Substitutions in a minibinder against a DUF3168 protein

The binder covers a face of beta strands, with neighboring loops and the edge of a helix, on a DUF3168 domain-containing protein from Betaproteobacteria. This surface mixes hydrophobic side chains with histidines and charged groups. Every structure and binding outcome here comes from computer prediction, and none has been measured in an assay.

Target sequence: MSLFALVKASPACTALLGANPVRLFEFGTAPELQTLPYATYQELYVRPANVLEGAPSTDHVKYQIDLWSTTATEARALGKAIRRAIDSVGIVTFFQNTFDHEARLYRITLHYHQLERIEP

Starting binder, 92 residues: GPPAEARARIIRAARELAASPPPPDEIIMVEDLGPGVSEEFLALVLFYVRRPSARARRMLERHLARQSLEQLRRYERGAERIRELMERARRR

In silico complex, binder last:
């Protein structure tokens, strides 16, 4: 299941990121003047595995997810909601909450890893 | 030989971790594991530990097979560090 599908299926995520549309954008594609909070994702790498045996292969995919919000309380709620939505499928190996002084926003950065089955 | 023994010790460590109930709210971050431990290794260990399966084991084993003995020794120290962090989290 894709990252977008996991987030869209989570009521805790959509309570914060909206529904129809969910404010989760590929890095560099978020509209200018985006409603807060919003999230972006960027695929950092894909490592194929087990492709030579004729069975469907599995990829190890690593994402960076950034969450942008106006308050510390909202940032923590969004971070928790995102982690709950993705923990059933994958692994978080990095989590950092910072305040971006130029943007005057809280930014949470996660590294998210999942195994993705590749159909023949 | 030494690389095979190192790989076996890492797999045994991962299997032992998987035998305990998975804990915690805490994220294990790669920088907590010491020098030379990749995020890929951490992710593959945790994939196996949290949801043990033949597929997850094979992916970890394939990753280990590509590593030099020096890298495997770093990964052995990383696996011990993962164990320590998980044990600390369980005691909360």
């Amino acid at each position: 299941m894709s990252l977008f599908a996991l987030v869209k299926a989570s009521p805790a995520c959509t309570a914060l990121l909206g529904a129809n549309p969910v404010r989760l954008f590929e890095f560099g594609t978020a509209p200018e003047l985006q409603t807060l909070p919003y999230a972006t994702y960027q695929e950092l790498y894909v490592r194929p595995a087990n492709v030579l045996e004729g069975a469907p292969s599995t990829d190890h995919v690593k994402y960076q997810i950034d969450l942008w919000s106006t308050t510390a309380t909202e940032a923590r709620a969004l971070g928790k909601a995102i982690r709950r939505a993705i923990d059933s499928v994958g692994i978080v190996t990095f989590f950092q909450n910072t305040f971006d002084h130029e943007a005057r926003l809280y930014r949470i950065t996660l590294h998210y890893h999942q195994l993705e089955r590749i159909e023949p | 030989g030494p690389p095979a023994e190192a790989r076996a010790r890492i797999i045994r460590a991962a299997r032992e971790l998987a035998a305990s109930p998975p804990p915690p709210d805490e994220i294990i971050m790669v920088e907590d594991l010491g020098p030379g431990v990749s995020e890929e290794f951490l992710a593959l260990v945790l994939f196996y530990v949290r949801r043990p399966s033949a597929r997850a084991r094979r992916m970890l084993e394939r990753h280990l097979a590509r590593q030099s003995l020096e890298q495997l020794r770093r990964y052995e120290r990383g696996a011990e560090r993962i164990r320590e962090l998980m044990e600390r989290a369980r005691r909360r």

The binder meets the target mainly through a loop and its second and third helices. All substitutions are in the binder, and each mutant is built from and compared with the best design so far.

1. Changing aspartate 25 to serine and isoleucine 27 to phenylalanine, both in the loop, improves predicted binding. Position 25 loses its backbone hydrogen bond to target Arg83. Ile27 packs against target Arg83, Val92 and Phe95, whereas Phe27 lies against Arg83 and Asp87, and binder Met29 now reaches Val92. The flat ring may suit the arginine's side chain, though either substitution could be responsible. Both are carried forward.

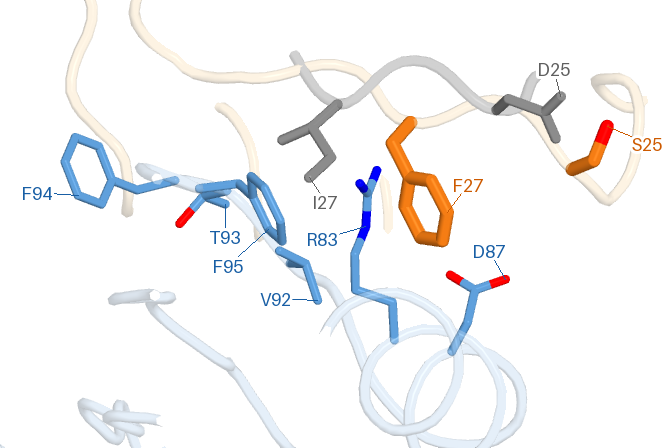
Isoleucine 27 to phenylalanine and aspartate 25 to serine near target Arg83, Asp87 and Val92, with old side chains gray, new ones orange and target residues blue. Throughout, dashed lines are the polar contacts of just the one model drawn; the description keeps to bonds found in a majority of the models.

2. Phenylalanine 27 to alanine, glutamate 40 to glutamine, leucine 44 to histidine and arginine 58 to lysine greatly reduce predicted binding. Ala27 has no steady contact, and the salt bridges from Glu40 to target Arg47 and Arg58 to target Glu53 disappear. Position 44 only grazes target His60 either way. The losses may add up, and the mutant is dropped.

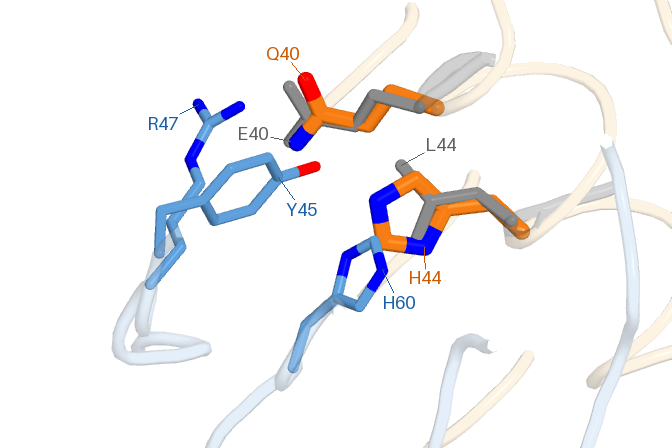
Glutamate 40 to glutamine and leucine 44 to histidine, with target Tyr45, Arg47 and His60.

3. In helix 2, alanine 43 to leucine with leucine 44 to isoleucine is predicted to destabilize the complex severely. No reliable binding arrangement emerges. Ala43 rests against target His113 while Leu44 scarcely meets the target, so crowding at position 43 is a plausible cause. Neither is kept.

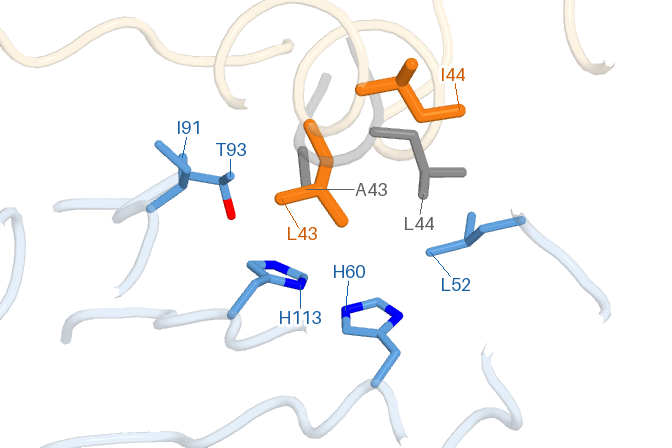
Alanine 43 to leucine and leucine 44 to isoleucine near target His60, Ile91 and His113.

4. Phenylalanine 27 to leucine and glutamate 39 to glutamine make a much poorer predicted binder. Glu39, in helix 2, forms a salt bridge with target Lys62 and hydrogen bonds with target Thr93 and His111. Gln39 hydrogen bonds to all three but has no charge, which may be the cost. Leu27 also trades target Asp87 for Val92, which binder Met29 no longer reaches. The pair is discarded.

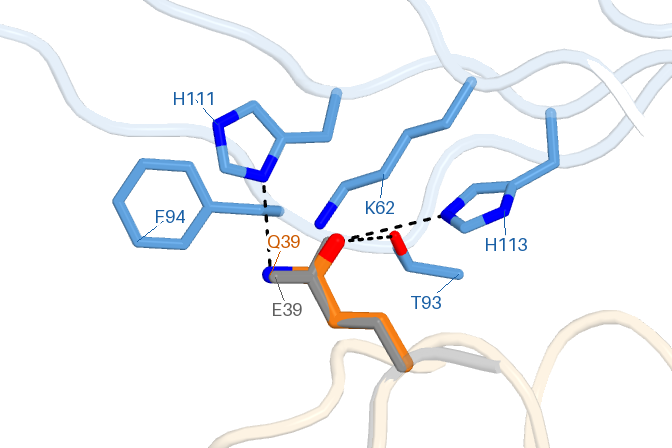
Glutamate 39 to glutamine among target Lys62, Thr93 and His111.

5. Isoleucine 28 to leucine with alanine 43 to glutamate is expected to reduce affinity sharply. The model cannot place this binder confidently. Ile28 only brushes target Val92 and Thr93, so suspicion again falls on a larger side chain, now charged as well, against target His113. Both are set aside.

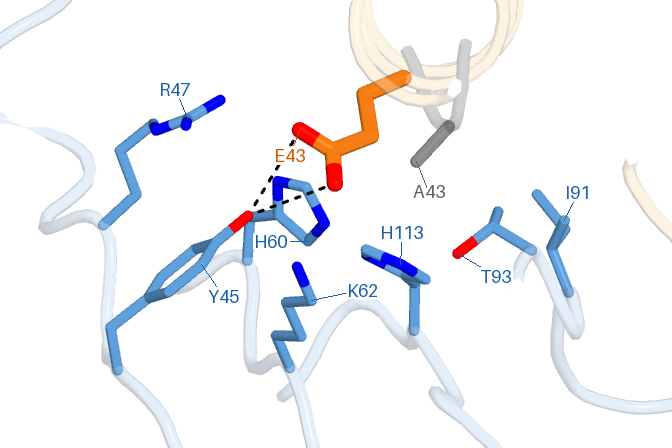
Alanine 43 to glutamate beside target His60, Ile91 and His113.

6. With alanine 43 to serine and methionine 59 to valine, predicted binding is reduced. The small serine keeps target His113, adds Ile91 and hydrogen bonds to His60, although binder Phe47 loses its own His60 contact. In helix 3, the shorter Val59 keeps target Ala49 but no longer reaches Leu115. Lost packing may outweigh the new hydrogen bond, and neither substitution stays.

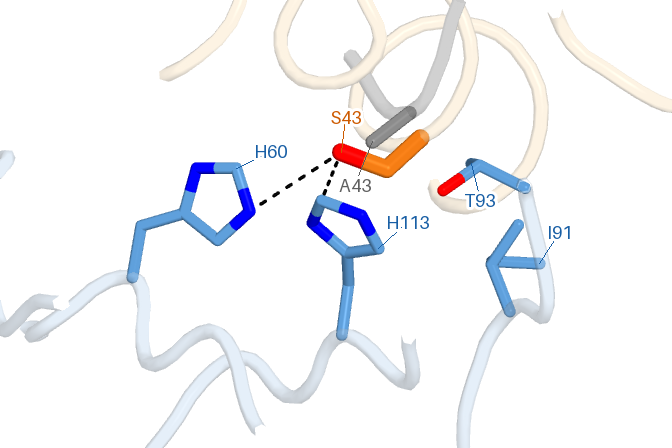
Alanine 43 to serine, with target His60, Ile91 and His113.

7. Glutamate 40 to arginine, phenylalanine 47 to tryptophan, arginine 55 to tyrosine and arginine 62 to serine give a far poorer predicted binder. Arg40 hydrogen bonds to target His60 but replaces the salt bridge to target Arg47 with a likely repulsion. Trp47 keeps the phenylalanine's target partners, His60, Ile91, His113, Gln114 and Leu115. Tyr55 gains a hydrogen bond to target Thr58, and Ser62 loses only glancing contacts. The charge reversal is the clearest suspect, and all four are dropped.

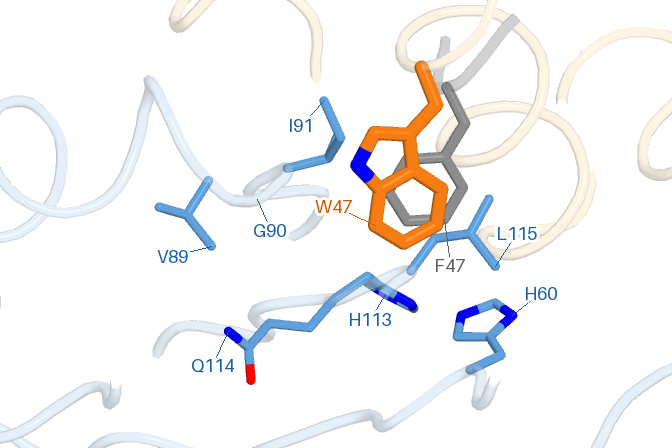
Phenylalanine 47 to tryptophan among target His60, Ile91, His113 and Leu115.

8. Methionine 29 to phenylalanine, glutamate 39 to glutamine, leucine 46 to aspartate and arginine 51 to isoleucine greatly reduce predicted binding. The binder's placement becomes uncertain. The original residues supply packing on target Val92 through Phe94, the salt bridge to target Lys62, cover for target Ile91 and a hydrogen bond to the backbone of target Ser88, respectively. An aspartate against the hydrophobic Ile91 seems especially unsuitable. None is retained.

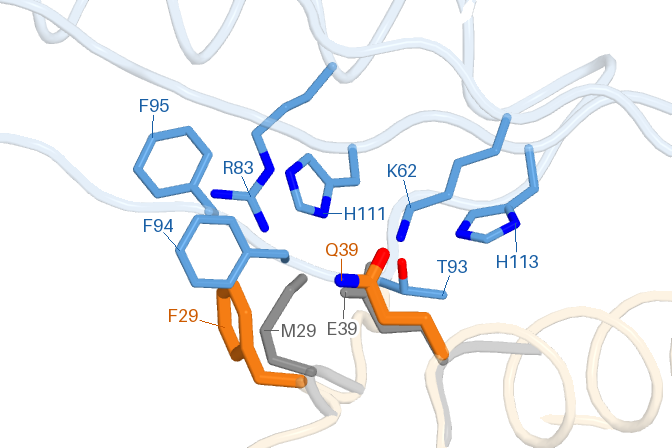
Glutamate 39 to glutamine and methionine 29 to phenylalanine, overlaid on the earlier design's pose near target Lys62, Thr93 and Phe94.

9. Phenylalanine 27 to methionine, arginine 50 to lysine, arginine 51 to isoleucine and methionine 59 to lysine are predicted to destabilize the complex markedly. Met27 exchanges target Asp87 for Val92, and Lys50 preserves both a salt bridge to Asp87 and packing on target Ile91. Ile51 cannot hydrogen bond to target Ser88, while Lys59 leaves target Ala49 for Thr58 and brings a charge beside Leu115. These last two changes could explain the decline, and the mutant is discarded.

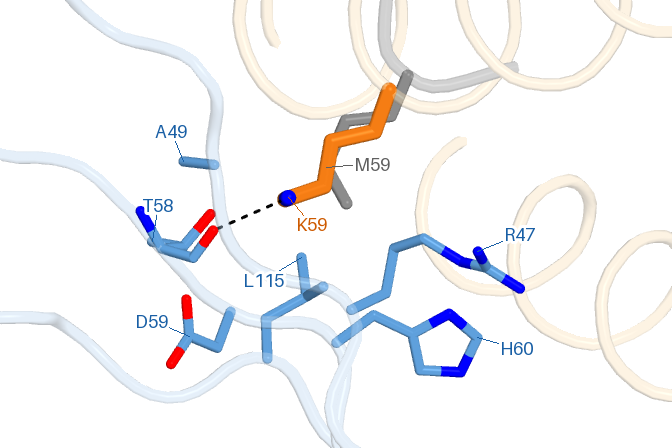
Methionine 59 to lysine near target Ala49, Thr58 and Leu115.

10. Methionine 29 to glutamine, glutamate 39 to histidine, glutamate 40 to arginine and leucine 46 to alanine are expected to reduce affinity greatly. No dependable complex is modelled. Helix 2 gives up the acids that pair with target Lys62 and Arg47 and much of the side chain covering target Ile91, while the loop loses a hydrophobic residue beside target Phe94. Their separate effects are unknown, and none is kept.

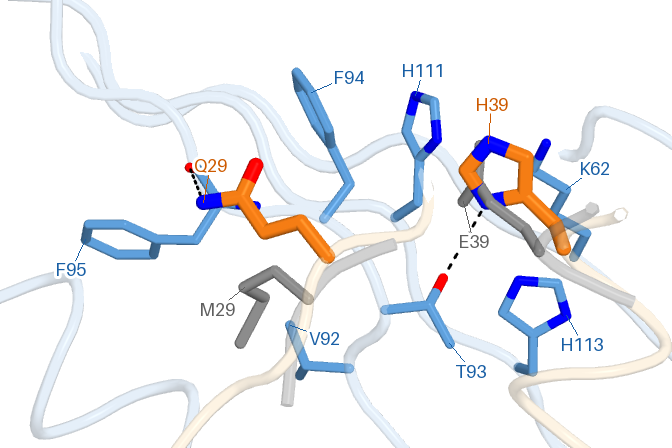
Glutamate 39 to histidine and methionine 29 to glutamine, with target Lys62, Thr93, Phe94 and His111.

11. After phenylalanine 27 to tyrosine and arginine 50 to histidine, predicted binding is much reduced. Tyr27 keeps the ring's contacts and adds a hydrogen bond to target Asp87. The shorter His50, however, loses the salt bridge to Asp87 and hardly reaches target Ile91, which seems the likelier cause. The pair is dropped.

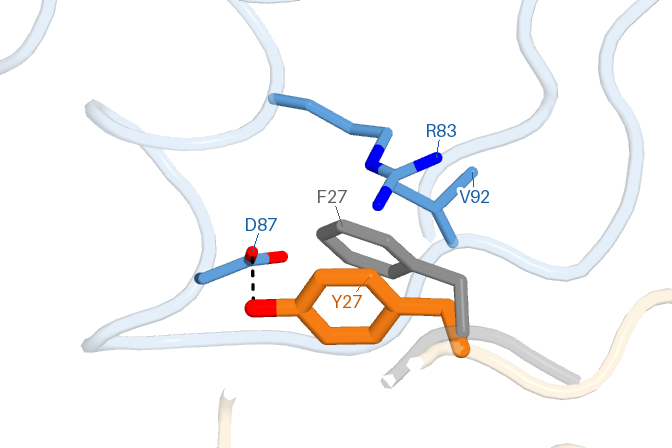
Phenylalanine 27 to tyrosine beside target Arg83, Asp87 and Val92.

12. Phenylalanine 27 to tyrosine, isoleucine 28 to valine, leucine 46 to phenylalanine and phenylalanine 47 to asparagine leave predicted binding essentially unchanged. Tyr27 has no steady contact here, Val28 remains peripheral, and Asn47 keeps only target Leu115. Phe46 still covers target Ile91. New links from binder Arg51 to target Glu116 and binder Arg55 to the Leu115 backbone may compensate for the losses. The best design so far stands.

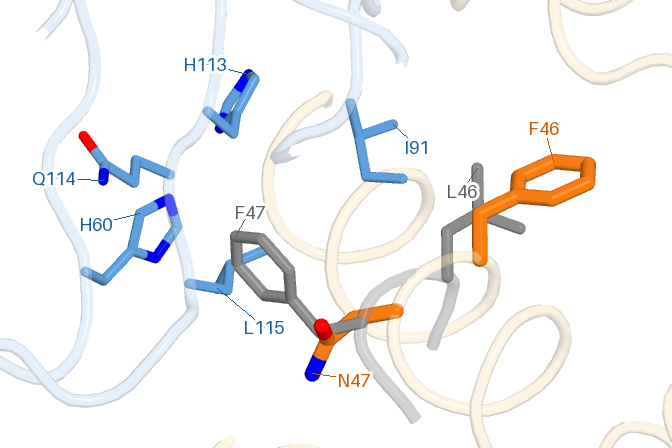
Phenylalanine 47 to asparagine and leucine 46 to phenylalanine near target Ile91, His113 and Leu115.

13. Phenylalanine 27 to glutamate, methionine 29 to aspartate, phenylalanine 47 to leucine and arginine 58 to lysine yield a poorer predicted binder. Leu47 retains much of the ring's packing, but Lys58 loses target Glu53. Glu27 only skims target Arg83, Asp29 has no steady contact, and the backbone hydrogen bond between binder Val30 and target Thr93 disappears. A loosened loop may be responsible, and nothing is carried forward.

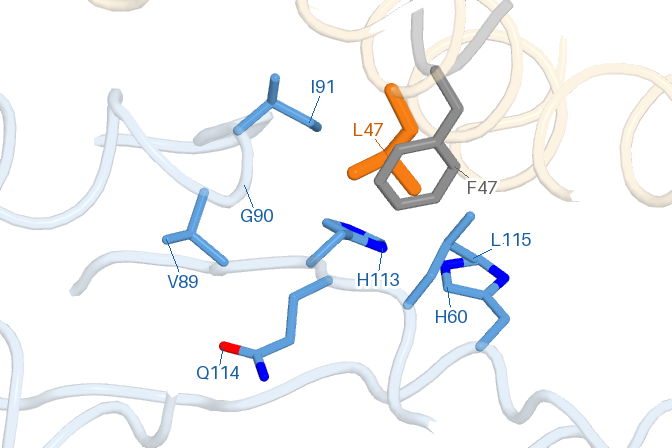
Phenylalanine 47 to leucine, with target Ile91, His113 and Leu115.

14. Proline 24 to leucine with alanine 43 to valine is predicted to destabilize the complex substantially. Position 24 stays at the fringe, near target Asp87. Val43 presses on target His60 as well as His113, the binder shifts, and its Val30 loses the backbone bond to target Thr93. This fits the idea that position 43 has little spare room. Both are discarded.

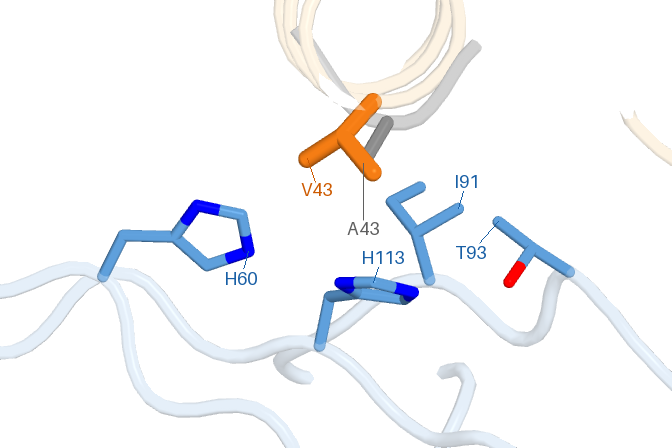
Alanine 43 to valine beside target His60 and His113.

15. With phenylalanine 27 to glutamate, glutamate 40 to serine, arginine 55 to isoleucine and arginine 58 to lysine, predicted binding is about the same. Glu27 now forms a salt bridge with target Arg83. Ser40 trades the bridge to target Arg47 for a hydrogen bond to Tyr45, Lys58 trades target Glu53 for packing on Val51, and position 55 stays marginal. Gains appear to offset losses, and the best design so far remains.

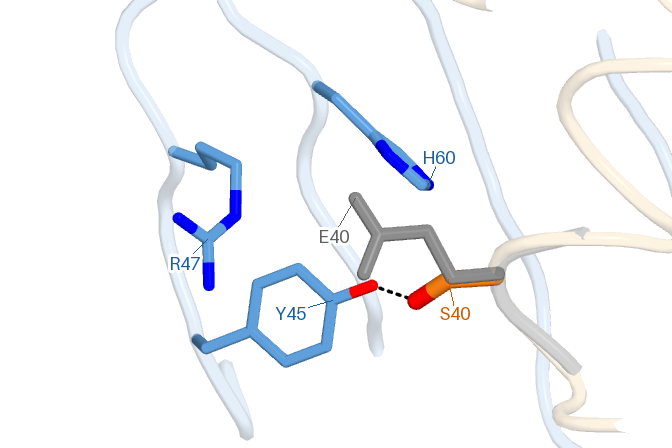
Glutamate 40 to serine near target Tyr45, Arg47 and His60.

16. Glutamate 39 to phenylalanine with arginine 51 to lysine makes a much poorer predicted binder. The model finds no convincing arrangement. Lysine keeps the charge of Arg51, though perhaps not its bond to target Ser88, whereas a bulky nonpolar ring cannot replace the glutamate's bonds to target Lys62, Thr93 and His111. Neither is kept.

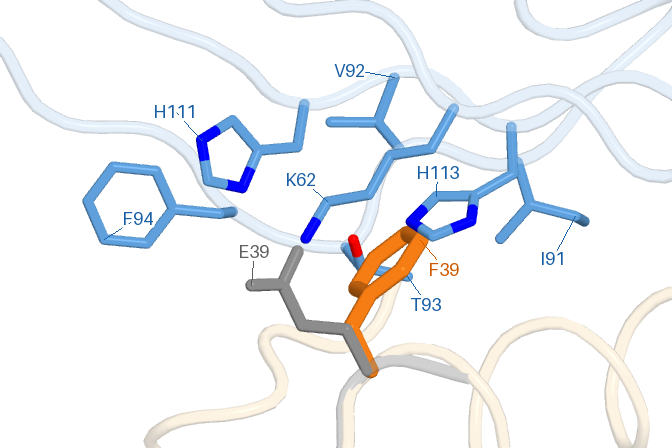
Glutamate 39 to phenylalanine, overlaid on the earlier design's pose near target Lys62, Thr93 and His111.

17. Glycine 1 to serine, methionine 29 to aspartate, leucine 44 to valine and arginine 57 to glutamate are expected to enhance affinity. Positions 1 and 57 have no steady target contact before or after, and Val44 loses a faint one with target His60. Asp29 gives up the methionine's packing, but binder Phe27, Glu31 and Ala54 gain contacts with target Phe95, Phe94 and Leu52, respectively. The benefit may be indirect, since the substituted residues' own contacts do not explain it. All four are carried forward.

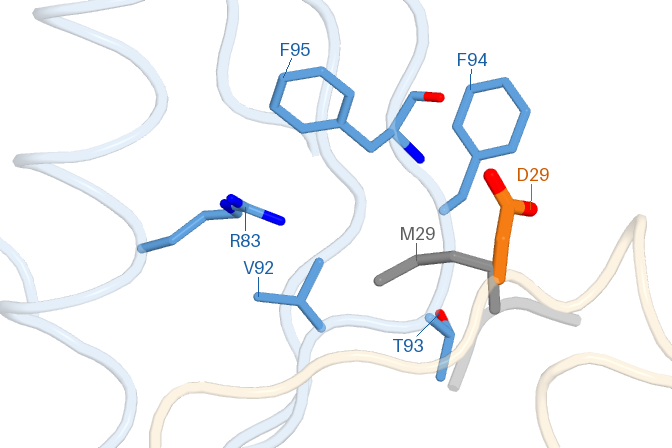
Methionine 29 to aspartate beside target Val92, Thr93, Phe94 and Phe95.

18. Glutamate 39 to aspartate with methionine 59 to arginine greatly reduces predicted binding. No confident placement results. Aspartate keeps the charge but may be too short to bridge target Lys62, Thr93 and His111. Arginine puts a charge where Met59 packs against target Ala49, Val51, His60 and Leu115. Both are dropped.

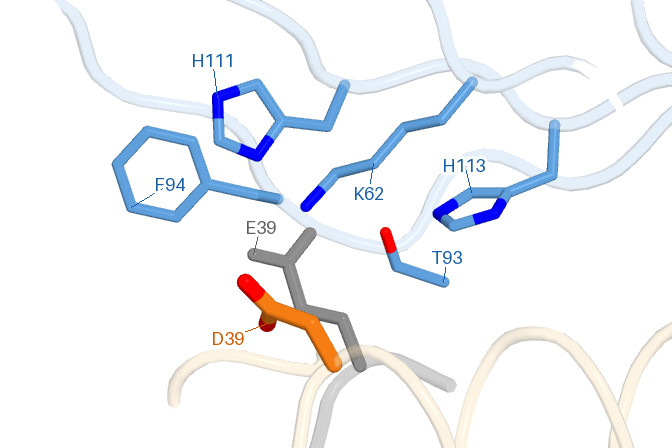
Glutamate 39 to aspartate, overlaid on the earlier design's pose near target Lys62, Thr93 and His111.

The best design overall is mutant 17, which includes the substitutions of mutant 1. It is a far better predicted binder than the start, with a confidently modelled interface.

Final binder: SPPAEARARIIRAARELAASPPPPSEFIDVEDLGPGVSEEFLAVVLFYVRRPSARAERMLERHLARQSLEQLRRYERGAERIRELMERARRR

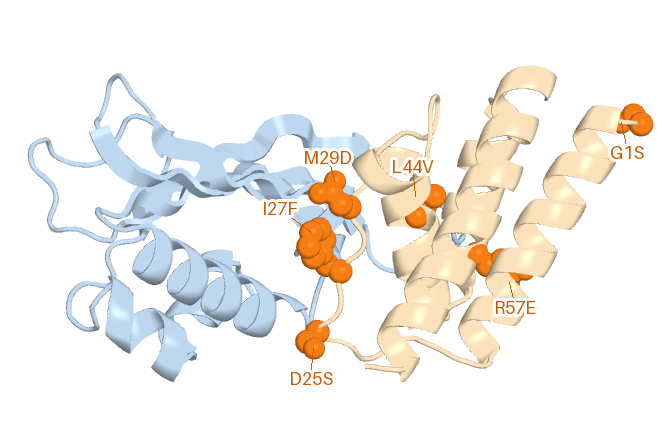
The final complex, with the target pale blue, the binder pale orange and side chains that differ from the start as orange spheres.

The predictions favor a binder anchored by helix 2, although no substitution is tested alone. They most consistently prefer glutamate at position 39, facing target Lys62, Thr93 and His111, and alanine at 43, against target His113. They also favor a sizable hydrophobic residue at 46 over target Ile91, arginines at 50 and 51, and methionine at 59 in helix 3 against target Ala49 and Leu115.

Other positions appear more flexible. Phe27 packs on target Arg83, Val92, Phe94 and Phe95 in the final design, Phe47 spans target His60, Ile91 and Leu115, and Glu40 pairs with target Arg47, yet each is replaced in some mutant with little predicted change. In the loop, the better predicted binders preserve the backbone bond from Val30 to target Thr93. The predictions argue against changing the charge or reach of position 39, adding bulk at 43, putting a tiny or acidic residue at 46, and placing positive charge at 40 or 59.